# A nanobody against a DUF3168 domain-containing protein

A histidine on a helix, flanked by leucines and alanines, was the most distinctive residue of this site on the DUF3168 domain-containing protein from Micromonosporaceae. All structures and binding outcomes here were predicted by computation, and none was measured.

Target sequence: MLPDAERLALAYLRARPALAGIRFGTERPVDLAERVPLVVIERIGGVSSAPSWRGGALSDRPAIHLQAWHGPHRAHARTLLLAVLHELALARGVVLPEGVIVRAAVLAGPTAVPDPGAPEHLHRHTATVQLTTR

Starting nanobody: QVQLVETGGGLVQAGGSLRLSCAASGNTDNIIGMGWYRQAPGKQRELVAAIYIAGSTDYADSVQGRFTISRDNAKNAVYLQMNSLTPEDTAVYFCNAEVVENVETVEATDYWGQGTQVTVSS

Co-folded model of the target and the binder:
């Protein structure tokens, strides 16, 4: 059975000492300004590898979208995202109760994606990461 | 490129205090962590304290409770308050910054200051 990619990524990121103090979740909160620094993740795709007869060699390549929210300067959100991406890039053969992260690679971004509905002093940067999981 | 400038080292008697300062300049937007390392003669450089982008800190066991790292949020500067110093704290102290320069690989590069000598006499 393939791991839930969002749960696996959250478990990894929440355990990283360098990222302590950052909120991670799968949904944008209503009270965004009170929740920064915040990273929202979601699975947006991916292609599974061929299943193993024994179940233990199954692999998945989920694509995970990350939105980093911070402020008051736009560089705050960008640097937050870079720190998160750096920690994901260190995930090589990481075994967790939620599954295994074999590796991670940035597919797109980081890039600024303004939200006109957000407070002027809050900024968003996004990236897409492909994990290899099992 | 990031440049790091340390100040505050010197000679102090055991039980005394020193405050180290490190200011970062240049392309500082990509700094994801800053900290202090030290190297005594004949030993490898070791982490003393680090502070990360969300304010979390990490300390070597040997300095826990005696040293405090802090950051000036308006500047790319970090400080190390060193209390209850002992001769075992004698070393060259180096400021460090972790910088993500290549956004495609997101690998970090360590930048180092020139070091400042701390000498604790008995």
């Amino acid at each position: 059975m393939l791991p839930d990619a969002e749960r696996l990524a959250l478990a990894y990121l929440r355990a990283r000492p360098a990222l302590a103090g950052i909120r991670f979740g799968t949904e944008r909160p209503v009270d965004l300004a009170e929740r920064v620094p915040l990273v929202v993740i979601e699975r947006i795709g991916g292609v599974s590898s061929a299943p193993s007869w024994r179940g233990g060699a199954l692999s998945d390549r989920p694509a995970i979208h990350l939105q980093a929210w911070h402020g008051p300067h736009r560089a705050h959100a960008r640097t937050l995202l870079l720190a998160v991406l750096h920690e994901l890039a260190l995930a090589r053969g990481v075994v967790l109760p939620e599954g295994v992260i074999v590796r991670a690679a940035v597919l797109a971004g980081p890039t600024a994606v303004p939200d006109p509905g957000a407070p002027e002093h809050l900024h968003r940067h996004t990236a897409t990461v492909q994990l290899t999981t099992r | 490129q990031v440049q790091l400038v340390e100040t505050g080292g010197g000679l102090v008697q055991a039980g005394g205090s020193l405050r180290l300062s490190c200011a970062a300049s240049g392309n500082t937007d990509n700094i994801i962590g800053m900290g202090w390392y030290r190297q005594a003669p004949g030993k490898q450089r070791e982490l003393v304290a680090a502070i990360y982008i969300a304010g979390s800190t990490d300390y070597a066991d040997s300095v826990q409770g005696r040293f405090t790292i802090s950051r000036d949020n308006a500047k790319n500067a970090v400080y190390l308050q060193m209390n209850s110093l002992t001769p075992e704290d004698t070393a060259v102290y180096f400021c460090n910054a972790e910088v993500v320069e290549n956004v495609e690989t997101v690998e970090a590069t360590d930048y180092w200051g020139q070091g400042t000598q701390v000498t604790v006499s008995s």

Numbering runs sequentially along each chain, with no antibody scheme, and all changes were made in the binder. At the start, binder V106 in CDR3 lay against that histidine, target H86, and hydrogen-bonded to its backbone. CDR1 followed the helix from target A75 to H86, while CDR2 reached the target loop from P17 to I22. Each mutant was compared with the reference, meaning the best design so far.

## The margins of CDR2 and CDR3

D58->K/E101->T left the modelled interaction about the same, and the starting design remained the reference. Neither position had a steady target contact before or after, which may explain why removing two negative charges mattered so little.

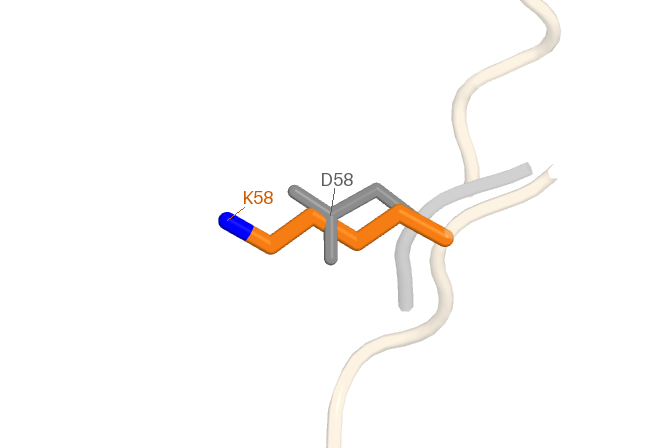
D58->K is shown with the old side chain gray and the new one orange; target residues, blue in other close-ups, are too distant to appear. Each close-up shows one of several predicted models, with close polar atoms joined by dashes; the text follows the consensus of the predictions, so the two can differ.

## CDR3 against the helix

V103->T/V106->G was strongly disfavored by the calculation. Binder V103 had touched target L82 and P110, and binder V106 had covered target L85 and H86. The mutant could not be placed reliably. Glycine removes a hydrophobic side chain and loosens the backbone, so the loop may have lost an anchor.

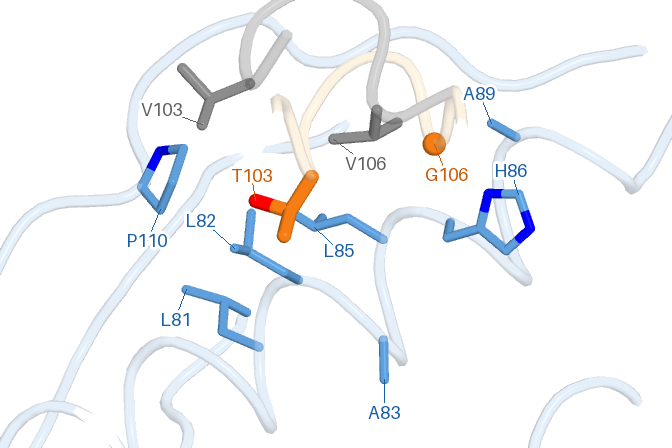
V103->T/V106->G is overlaid on the reference pose near target L82, L85, H86 and P110.

With I53->V/V106->G, the modelled interaction became much weaker, again without a trustworthy pose. Binder I53 had rested on target T79 and A83. The glycine shared with the previous mutant was the likelier cause, although it was never tested alone.

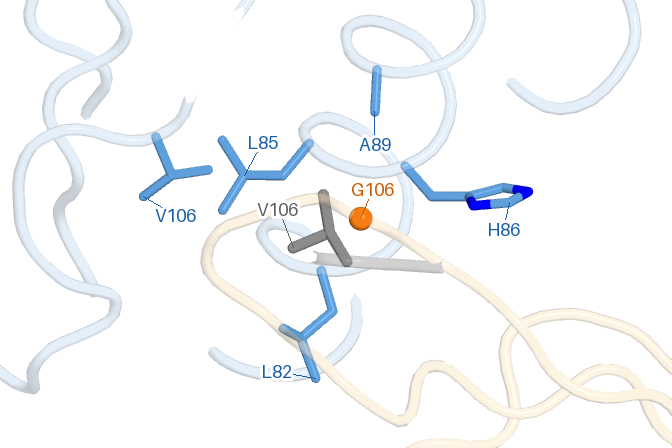
V106->G is superimposed on the reference pose beside target L85, H86 and A89.

V100->K/V106->R was also heavily disfavored by the calculation, which found no dependable binding arrangement. The two valines had met target L82, L85 and H86, a largely nonpolar patch that probably suited long, charged side chains poorly. None of these pairs was kept.

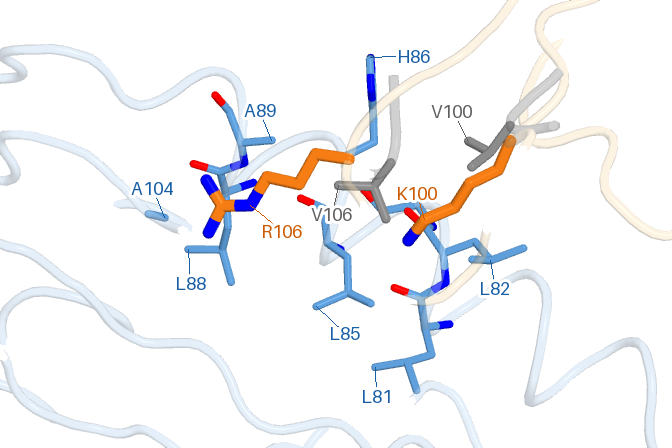
V100->K/V106->R is laid onto the reference pose around target L82, L85 and H86.

E98->K/T109->E strengthened the modelled interaction and became the reference. Binder E98 had only grazed target H86, and neither new side chain made a steady contact. Elsewhere, binder A108 settled against target H86 and binder Y52 against target P17, while binder N30 left target L82. The hydrogen bond from binder S56 moved from the backbone of target P17 to that of A20. An indirect effect on loop shape was plausible, but neither change could be credited alone.

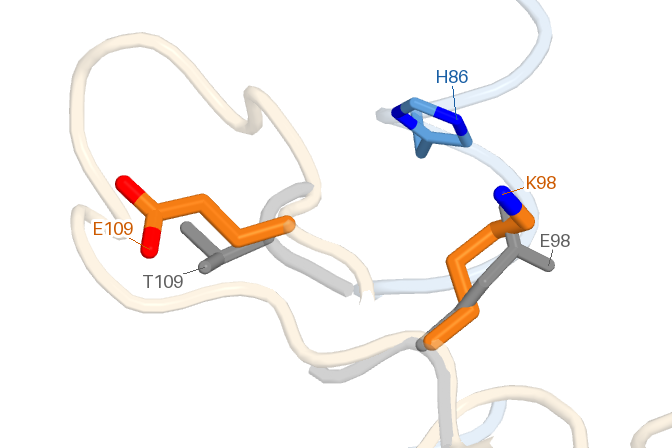
E98->K/T109->E is shown with target H86.

## The target loop and the neighboring helix face

The calculation disfavored Y52->E/S56->E. Binder E52 kept target A18 but lost the tyrosine's contact with P17. Binder E56 touched target A20 and G21 without the serine's hydrogen bond, and binder D29 lost its backbone bond to target T79. A charged carboxylate cannot donate a hydrogen bond as a hydroxyl does, which may have mattered beside this loop.

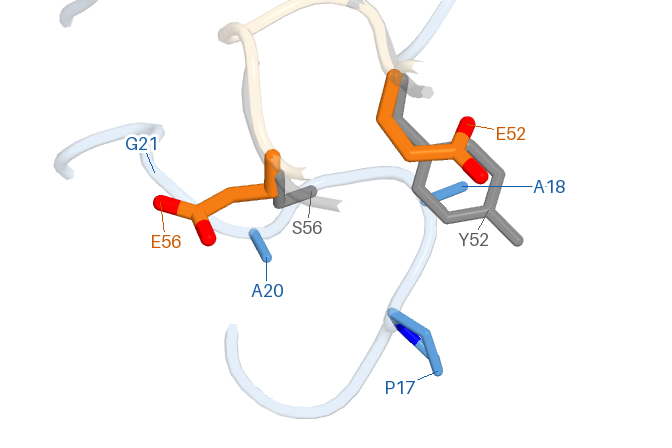
Y52->E/S56->E is shown against target P17, A18, A20 and G21.

V100->L/E104->R made the modelled interaction far weaker. The leucine lay against target L82 and H86, where valine had only brushed L82, and binder position 104 stayed in marginal contact with target V106. Packing appeared to increase, so the contacts did not explain the loss.

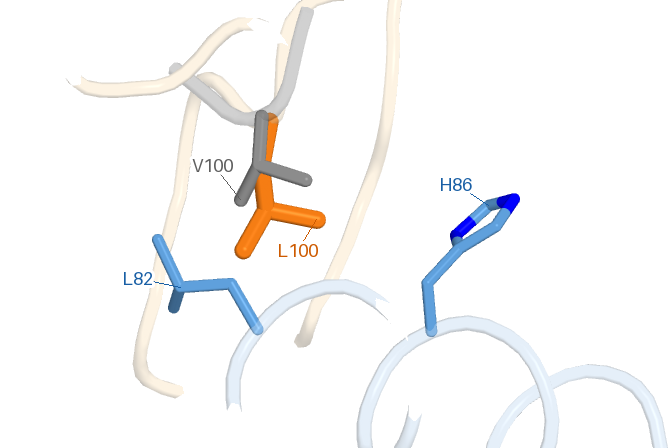
V100->L is shown beside target L82 and H86.

For I53->V/G55->D, the calculation was essentially indifferent, and the reference stood. Valine preserved the isoleucine's contacts with target T79, L80 and A83, suggesting that a smaller branched side chain sufficed. Binder position 55 had no steady contact in either form.

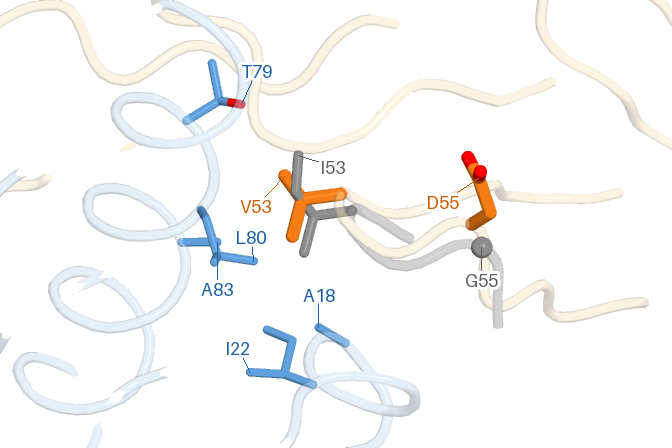
I53->V/G55->D appears with target A18, I22, T79, L80 and A83.

I31->L/Y52->F was sharply disfavored by the calculation. Binder residue 31 still skimmed target T79, and phenylalanine met target P17 and A18 as tyrosine had. These contacts offered no explanation, though the missing hydroxyl or altered branching might have affected the binder's own loops.

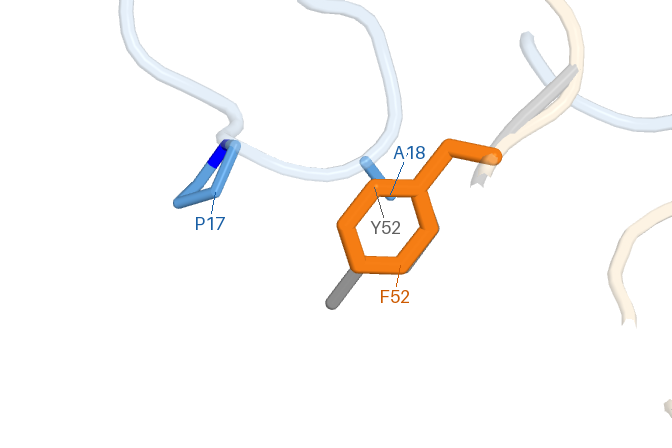
Y52->F is shown next to target P17 and A18.

The modelled interaction weakened with S56->D/V103->F. Aspartate stayed against target A20 but lost the hydrogen bond to its backbone, while phenylalanine touched target L82 and P110 as valine had. The lost bond, the added bulk or both could have been responsible.

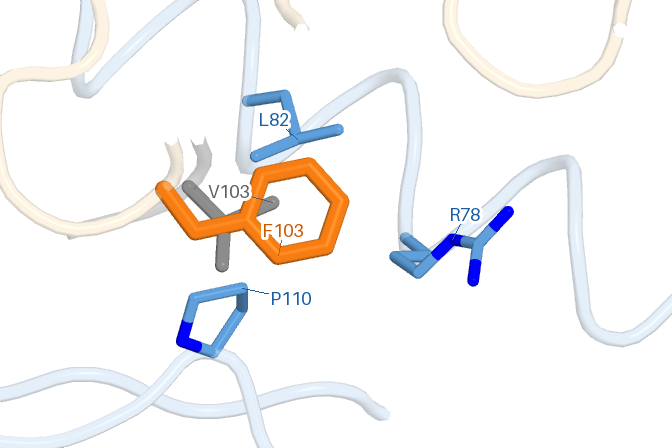
V103->F is shown among target R78, L82 and P110.

E104->L/A108->L likewise gave a weaker modelled interaction. Binder residue 104 still hardly reached target V106, and residue 108 still lay on target H86. Farther away, binder D29 and S56 lost their hydrogen bonds to target T79 and A20, so extra bulk at the histidine may have shifted the whole binder.

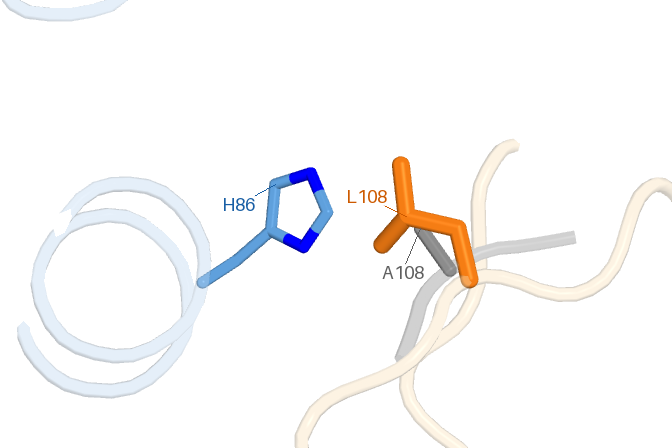
A108->L is shown against target H86.

## CDR1 and its partner loops

T28->V/V103->T was favored by the calculation, and both changes passed into the reference. Binder position 28 made no steady contact either way, while threonine 103 kept target P110 and released L82. Binder S56 bonded to the backbone of target P17 again instead of A20, and binder Y52 lost its P17 contact. The contacts did not reveal which change helped. However, this tolerance of threonine pointed further toward glycine as the problem in V103->T/V106->G.

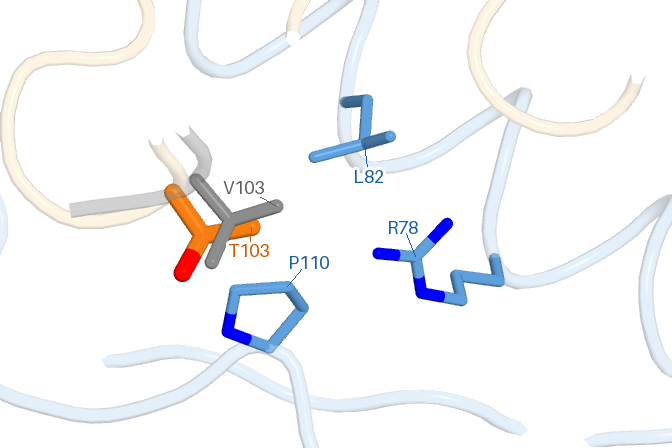
V103->T appears with target R78, L82 and P110.

Against this reference, D29->I/E107->N weakened the modelled interaction. Isoleucine retained the backbone hydrogen bond to target T79 but lost the contact with A75, and binder residue 107 remained at the fringe of target H86. Both changes removed a negative charge, and their effects could not be separated.

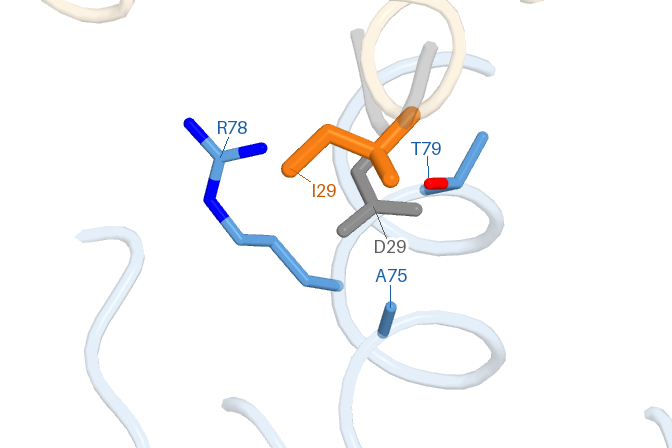
D29->I is shown near target A75, R78 and T79.

I32->L/S56->G was disfavored by the calculation. Leucine kept the isoleucine's contacts with target L82, A83 and H86, but glycine lost the bond to target P17 and scarcely reached A20. Binder A108 also left target H86, and binder V106 parted from target V106. The missing serine hydroxyl was again a plausible contributor.

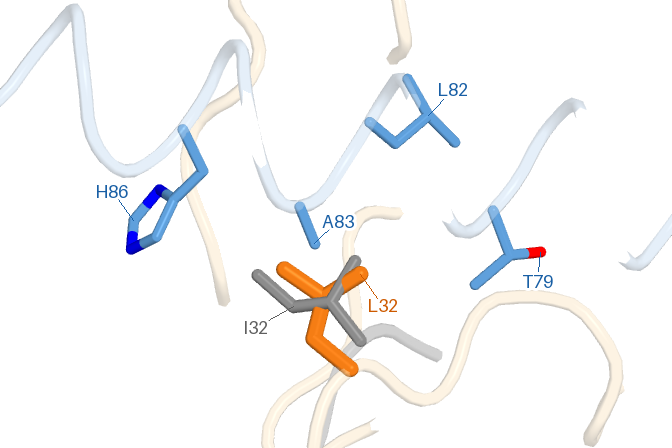
I32->L is shown against target T79, L82, A83 and H86.

With D29->I/S56->D, the modelled interaction got weaker. Isoleucine held both target A75 and the backbone bond to T79 this time, so losing A75 was not inherent to that change. Aspartate touched target A20 but lacked the bond to P17, fitting the pattern of the other replacements for binder S56.

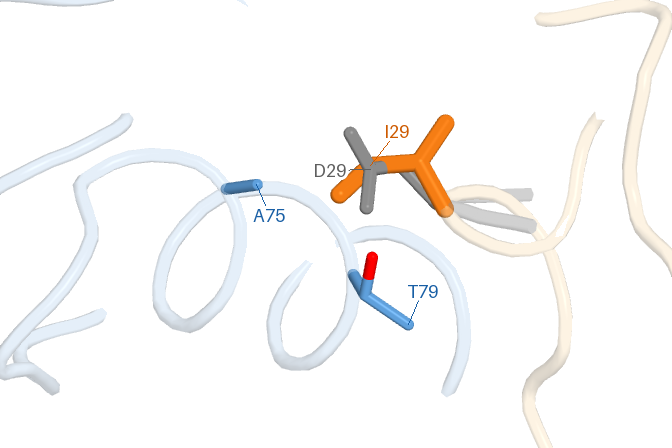
D29->I is shown beside target A75 and T79.

## The whole interface

The best design carried T28->V/E98->K/V103->T/T109->E. Its modelled interaction was far stronger than that of the starting nanobody, and its interface was predicted with confidence.

Final nanobody: QVQLVETGGGLVQAGGSLRLSCAASGNVDNIIGMGWYRQAPGKQRELVAAIYIAGSTDYADSVQGRFTISRDNAKNAVYLQMNSLTPEDTAVYFCNAKVVENTETVEAEDYWGQGTQVTVSS

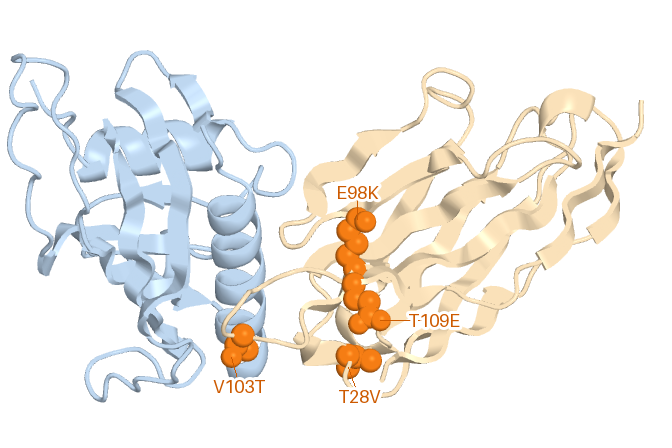
The final complex is shown with the target pale blue, the binder pale orange and side chains that differ from the start as orange spheres.

The predictions favored compact hydrophobic side chains along the target helix: binder I32 over target L82, A83 and H86, isoleucine or valine at binder position 53, and binder V106 and A108 around the histidine. Hydrogen bonds bordered this patch, from binder N30 to target R78 and from the backbone of binder D29 to target T79. At the target loop, the favored designs kept binder Y52 and the small hydroxyl side chain of S56. They also carried binder K98 with E109 and V28 with T103, supported only as pairs.

The calculation disfavored mutants with glycine or arginine at binder position 106, larger residues at 100 or 108, isoleucine at 29, or any tested replacement of Y52 or S56. Because the changes came in pairs, each of these cautions remained an inference. Overall, the predictions favored keeping a close fit around target H86 and a hydrogen bond to the loop backbone over adding bulk.